Designing a minibinder against lumazine synthase

The chemical problem at this site on 6,7-dimethyl-8-ribityllumazine synthase was one of mixed character. Its helices and loops placed aromatic and aliphatic side chains right beside charged ones. A binder had to cover the nonpolar surface while leaving the neighboring polar groups either a partner or access to water.

The target sequence was: MPKAVREIQGKLVADGLRVAFVVSRWNDFVVNRLLSGALDTFERLGGRLDDCAVVRVPGSFEIPLTAKKLALTAAWEAIVCLGALVRGETPHFDYIAAEVTKGIAAVSLETGVPVTYGVITAENLEQAIDRAGMKAGNKGVEAVLAAIELANLYRAIESRPATGRS

The starting binder, a helical protein of 78 residues, was: GAGLAEELARRAAASKNYREFEHYANQLLEYAKGSPELYRAGISVAEQELPGVKIKVIKAALEMLIAVLKDELAKAEQ

Predicted structure:
Amino acid sequence: MPKAVREIQGKLVADGLRVAFVVSRWNDFVVNRLLSGALDTFERLGGRLDDCAVVRVPGSFEIPLTAKKLALTAAWEAIVCLGALVRGETPHFDYIAAEVTKGIAAVSLETGVPVTYGVITAENLEQAIDRAGMKAGNKGVEAVLAAIELANLYRAIESRPATGRS
Amino acid sequence: GAGLAEELARRAAASKNYREFEHYANQLLEYAKGSPELYRAGISVAEQELPGVKIKVIKAALEMLIAVLKDELAKAEQ
Repeated sequence: MPKAVREIQGKLVADGLRVAFVVSRWNDFVVNRLLSGALDTFERLGGRLDDCAVVRVPGSFEIPLTAKKLALTAAWEAIVCLGALVRGETPHFDYIAAEVTKGIAAVSLETGVPVTYGVITAENLEQAIDRAGMKAGNKGVEAVLAAIELANLYRAIESRPATGRS
Repeated sequence: GAGLAEELARRAAASKNYREFEHYANQLLEYAKGSPELYRAGISVAEQELPGVKIKVIKAALEMLIAVLKDELAKAEQ
């Protein structure tokens, strides 16, 4: 970025952020690893676990409405959605994955609260395991990092100094 | 005691499908919660059984269970 251009950034600092985690119970062995990684990351970045809430739902299909209800309380700077959809386990896998993805995105746009996507969409259980902190990173960690960054970014956007036209 | 943690780990390793595995793994994690001794017992048996696990998804899941138990052990010992 050229030095003459003002850059507004969301820092990876979790201190002072209240974050809600919407956690699918389906495939909970995998999903709990996403949550564990996300909470560990939040704390390592200066967040307090007392500023978090974990809200468990039966499956990934229930995530978007739950996230919306949380966003509408105005109590949370960000919401992190955690779940796992596995082909062969979830009937109509492509349809359900698309609906969950669209629903999560819609909540962000409708409420202005960042709602981040930590839902594994995998071709099989081995792939899901790999993406839950084994061989292929941790999707829960990635989702909470995005949540922290966006929460801070939006605070910076909303608190910008008045222009000459205030 | 340790005997139950060992038996749950053994049953997880011997599971014939992922849902059986998940059942025993979750029971082990809940039973052992906060106990270094029980985490160690689970790890010991899971590591002993791992080479003999022939079902691919169960082997991958058991590797993850071992990693989880080791993380929880480290937290419990702080």

The binder met the target through its helices 2 and 4. On helix 2, F21, E22, A25 and L29 lay against target F29, Y18 touched target L125, and R19 paired with target E89. On helix 4, V57, M64, L65, A67 and V68 supplied packing, while D71 paired with target R33.

All structures and binding effects here were model predictions, and experiments might show otherwise. Each step mutated the template, meaning the best design up to that point.

Step 1. Relative to the template, Y18L/E63D/L65F seemed in the model to strongly disfavor complex formation. Binder Y18 had rested on target L125, L65 had packed against target F29, and E63 had only grazed target M134. The variant could not be placed reliably on the target, so its contacts were unknown and no single mutation could be blamed. The starting design remained the template.

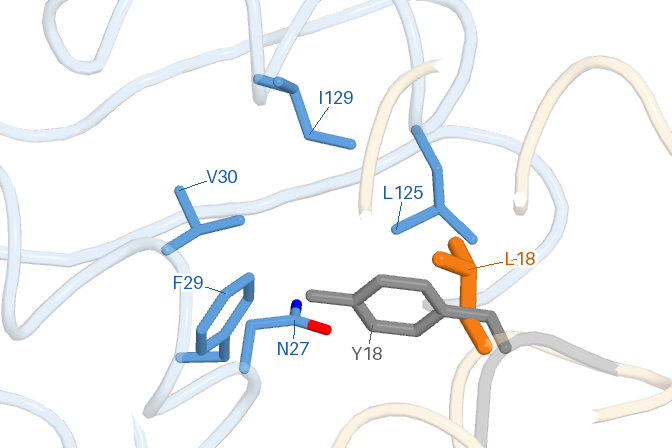
Y18L, with the variant laid onto the template's pose, is shown near target N27, F29, V30, L125 and I129, with the old side chain gray, the new one orange and target residues blue. These views use one predicted model apiece and draw its polar contacts as dashes; the discussion ignores those that don't recur across predictions.

Step 2. With L65I, predicted binding weakened sharply. Isoleucine still touched target F29 from helix 4, and binder Y18 gained contact with that ring. However, binder L29 lost its hold on the ring, and binder N26 lost its hydrogen bond to target D28. Isoleucine is as large as leucine but branches at the beta carbon, next to the backbone, and this difference in shape may have disturbed the fit of helix 2. The mutation was dropped.

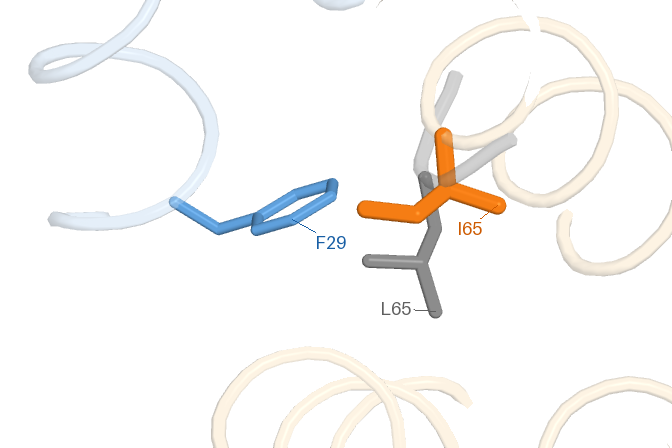
L65I is shown beside target F29.

Step 3. Swapping in E22W was predicted to leave a much weaker binder. The glutamate, on helix 2, had accepted hydrogen bonds from the backbone of target D28 and F29, despite lying near the negative side chain of D28. Tryptophan packed across target W26, N27, D28 and F29 and formed its own hydrogen bond to D28, while binder Y18 gained one to target N27. This broader contact apparently could not replace the carboxylate's bonds to the backbone, and E22 stayed.

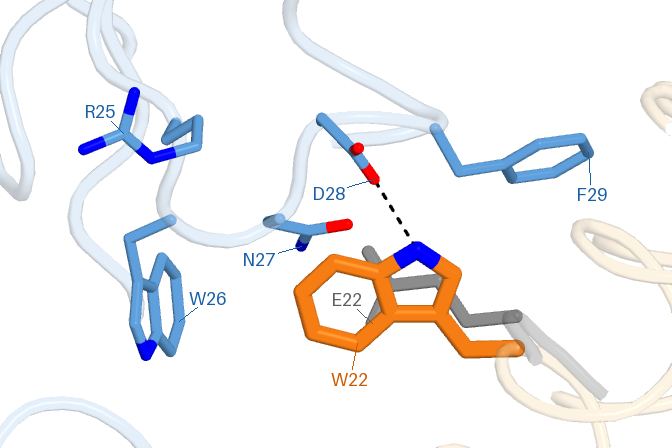
E22W is shown with target R25, W26, N27, D28 and F29.

Step 4. Under A61L/V68D/D71R, computed affinity went down. Some of the changes on helix 4 looked favorable: L61 packed on target F29 and I129, which alanine had hardly reached, and D68 added a salt bridge to the packing that valine had made with target R33. Binder Y18 also gained contacts with target N27 and V30. But D71R replaced an existing salt bridge to R33 with a nearby positive charge. Repulsion was a plausible cause, although this step could not separate the mutations, and none was kept.

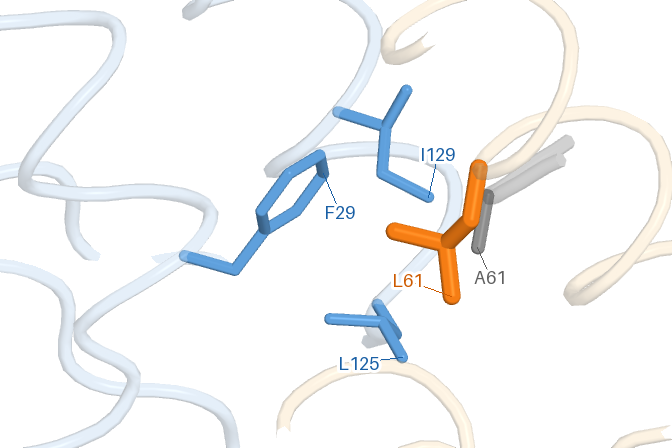
A61L is shown with target F29, L125 and I129.

Step 5. Relative to the template, E22K probably bound worse, according to the prediction. Lysine removed the like-charge pairing with target D28 and still packed on target F29, as binder Y18 now did too. Yet an ammonium group cannot accept hydrogen bonds from backbone amides, and those bonds disappeared. They seemed to be worth more than relief from the repulsion, and the template was unchanged.

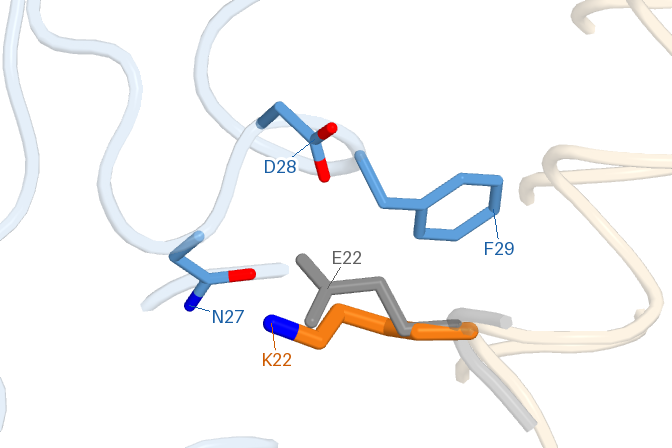
E22K is shown with target N27, D28 and F29.

Step 6. In this model, E22P appeared to leave the binder worse at binding the target. Proline kept contact with target F29 but had no side-chain group to bond with the target backbone. Binder L29 also came away from F29, while binder Y18 gained a hydrogen bond to target N27. Proline may have strained helix 2, but the loss it shared with tryptophan and lysine was that of the backbone hydrogen bonds. Glutamate was retained.

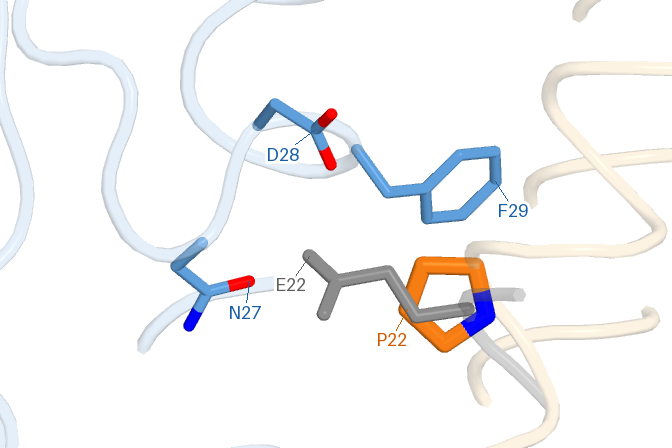
E22P is shown with target N27, D28 and F29.

Step 7. V68T seemed, by prediction, to favor complex formation over the template. Valine had simply packed against target R33 from helix 4. Threonine has nearly the same shape, with a hydroxyl in place of one methyl, and it formed a hydrogen bond to that arginine. Binder K56 lost its packing on target E126, but the new polar partner for R33 presumably mattered more. V68T entered the template.

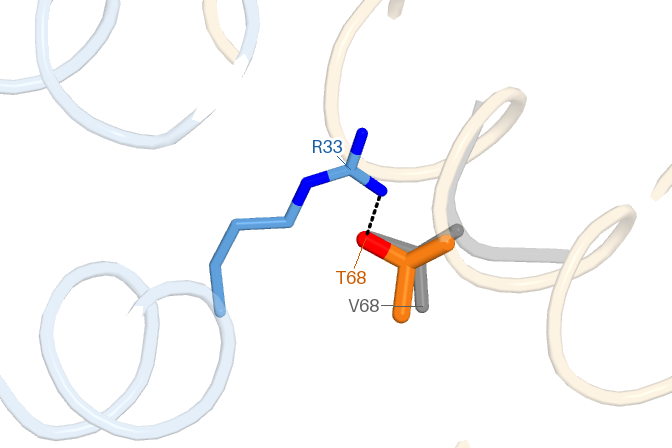
V68T is shown beside target R33.

Step 8. With A67G, modelled binding weakened greatly. The alanine methyl had packed on target M134, whereas glycine lost that contact and only brushed target R33. Glycine also makes a helix more flexible, so the cost could have come from both lost packing and a less stable helix 4. The mutation was discarded.

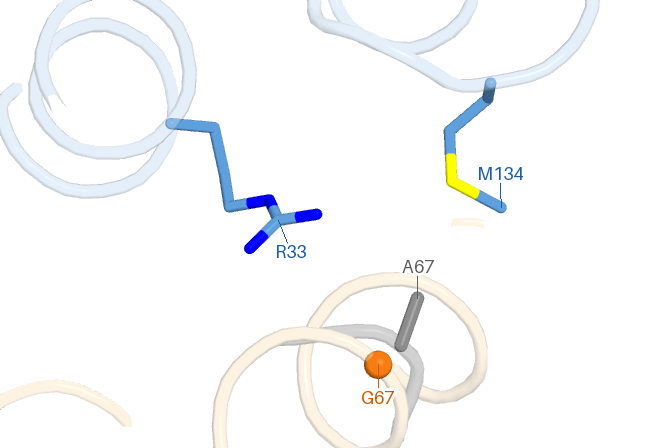
A67G is shown with target R33 and M134.

Step 9. Swapping in K56E left what was predicted to be about an equally good binder. In this template the lysine, on helix 4, made only glancing contact with target E126, and glutamate did the same. Reversing a charge probably meant little where the side chains were so loosely engaged. The template kept K56.

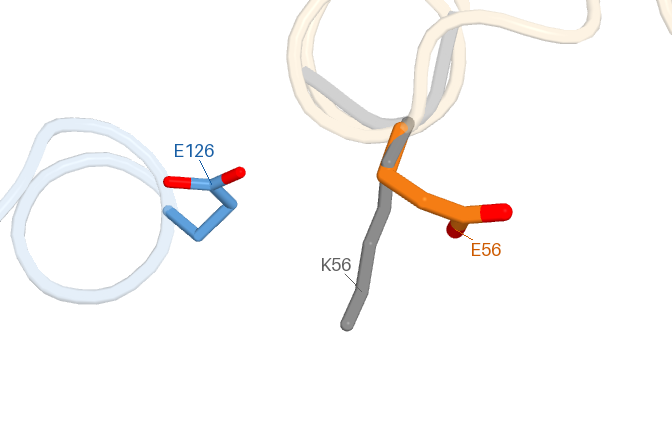
K56E is shown beside target E126.

Step 10. Under L65V, predicted affinity fell steeply. Valine still reached target F29, and the backbone of binder V57 gained a hydrogen bond to target E126. However, binder F21 lost contact with F29, and the bond between binder N26 and target D28 broke, just as it had with isoleucine. Both beta-branched replacements thus loosened contacts made by helix 2, suggesting that leucine's shape helped seat both helices around the ring. L65 stayed.

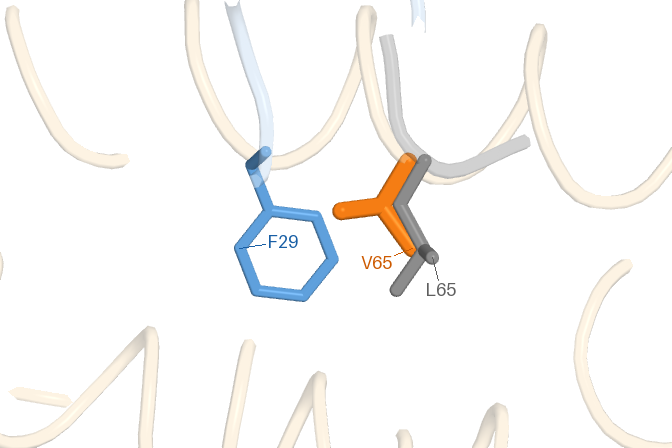
L65V is shown beside target F29.

Step 11. Relative to the template, S44A/Q48K/A67V probably bound better in the model. Positions 44 and 48, on binder helix 3, had no lasting contact with the target before or after. Valine at 67 packed on target M134 as alanine had, with more nonpolar surface to offer. That would fit the result with glycine, but the helix 3 mutations might have helped indirectly, so the credit could not be assigned. All three were carried forward.

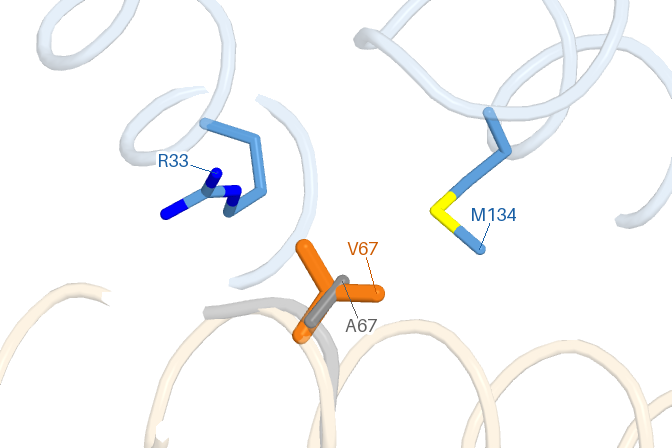
A67V is shown with target R33 and M134.

Step 12. In this model, Y18I/V57M/L65I appeared to leave the binder far worse at binding. In the template, Y18 had lain against target L125, V57 against target L125 and E126, and L65 against target F29. The model found no dependable arrangement for the new complex. L65I had already been costly alone on the starting design, so this result said little about the other mutations. The set was rejected.

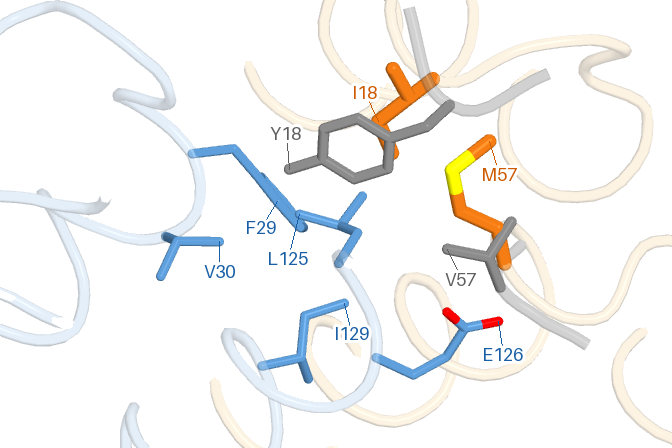
Y18I and V57M are shown with target F29, V30, L125, E126 and I129.

Step 13. Compared with the template, A61K seemed to heavily disfavor the modelled complex. The small alanine on helix 4 had sat just at the edge of contact with target F29 and I129. With lysine, the binder's placement became too uncertain to read contacts from. A long, charged side chain would probably have been difficult to accommodate beside these nonpolar residues. A61 was kept.

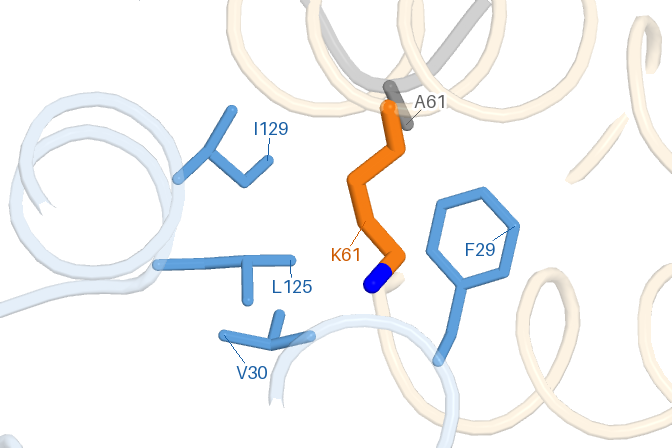
A61K is shown with target F29, V30, L125 and I129.

Step 14. With L29M, predicted binding improved. Like leucine, the binder's methionine packed from helix 2 onto target F29. Binder E22 gained packing on target N27 and recovered the hydrogen bonds to the backbone of target D28 and F29 seen in the starting design. Meanwhile, binder F21 lost contact with F29, and binder T68 lost packing on target R33. The flexible, unbranched methionine may have let helix 2 settle into a better position for E22. L29M joined the template.

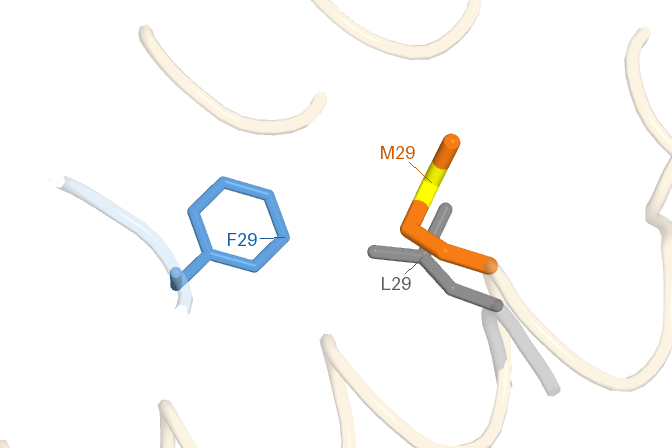
Binder mutation L29M is shown beside target F29.

Step 15. Swapping in Y18F/M64K/L65V was expected to leave a far weaker binder. Y18 had touched target L125 and L65 target F29, while M64 had reached from helix 4 among target F29, V30, R33, I129 and M134. No trustworthy binding geometry emerged for the variant. Placing a charge in that largely nonpolar pocket was a likely liability, but L65V had been damaging by itself, so the causes could not be separated. The template stood.

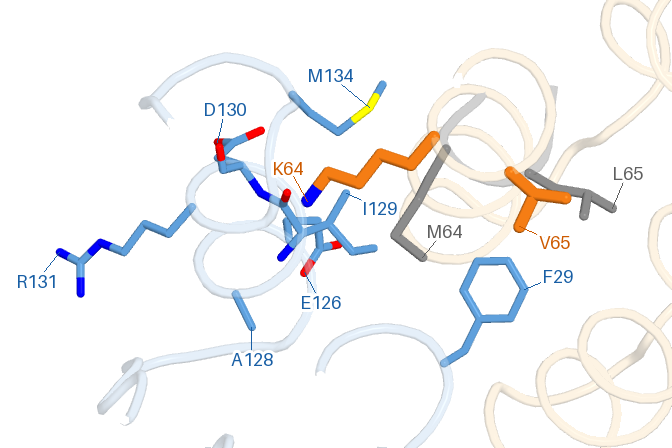
M64K and L65V, with the variant laid onto the template's pose, are shown with target F29, E126, A128, I129, D130, R131 and M134.

Step 16. Under M64A, computed affinity dropped markedly. Alanine still touched target F29, R33 and M134, and its backbone formed a hydrogen bond to R33, but it no longer reached target V30 or I129. Although binder F21 regained contact with target F29, binder M29 and T68 lost theirs, and the salt bridge from binder D71 to R33 broke. The long methionine had apparently both filled the pocket and held the surrounding contacts in register. It was retained.

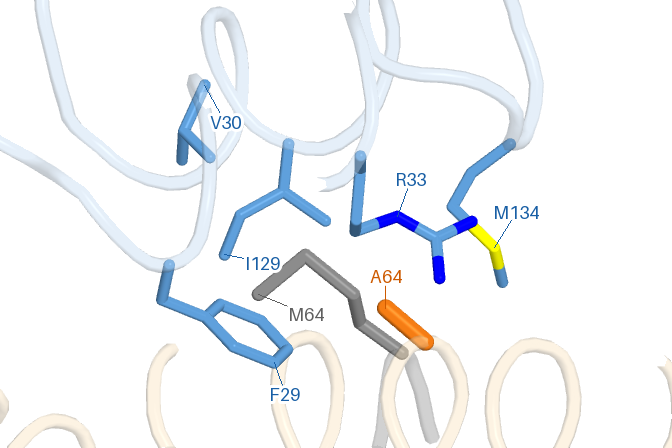
M64A is shown with target F29, V30, R33, I129 and M134.

The best design was the template established in step 14, carrying L29M/S44A/Q48K/A67V/V68T. It was predicted to bind far better than the starting design, and its interface was modelled with confidence.

Its sequence was: GAGLAEELARRAAASKNYREFEHYANQLMEYAKGSPELYRAGIAVAEKELPGVKIKVIKAALEMLIVTLKDELAKAEQ

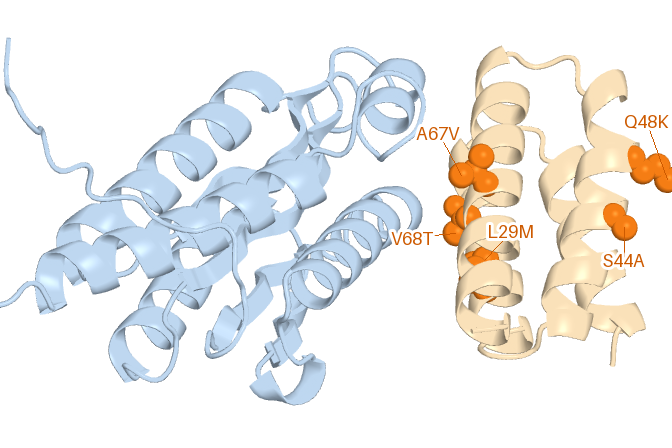
The whole final complex is shown with the target pale blue, the binder pale orange and the side chains that differ from the start as orange spheres.

Overall, the predictions favored a close nonpolar fit around target F29 and its neighbors. Binder position 64 needed a long hydrophobic side chain, with methionine reaching target V30 and I129. Leucine was preferred at 65, and methionine did better than leucine at 29. Position 67 favored a nonpolar side chain against target M134, with valine in the best design. Binder Y18 and V57 covered target L125, though neither was tested alone.

Around this core, the predictions favored well-placed polar partners: glutamate at binder position 22 for the backbone of target D28 and F29, and threonine at 68 for target R33. The best design also kept the bonds from binder D71 to target R33, binder N26 to target D28 and binder R19 to target E89, and had one from binder K75 to target S36. The changes to avoid, by these predictions, were beta-branching at 65, alanine at 64, glycine at 67, lysine at 61 and, probably, a positive charge facing target R33. Giving up the backbone hydrogen bonds of E22 was also disfavored, even in exchange for more packing or a seemingly better charge match.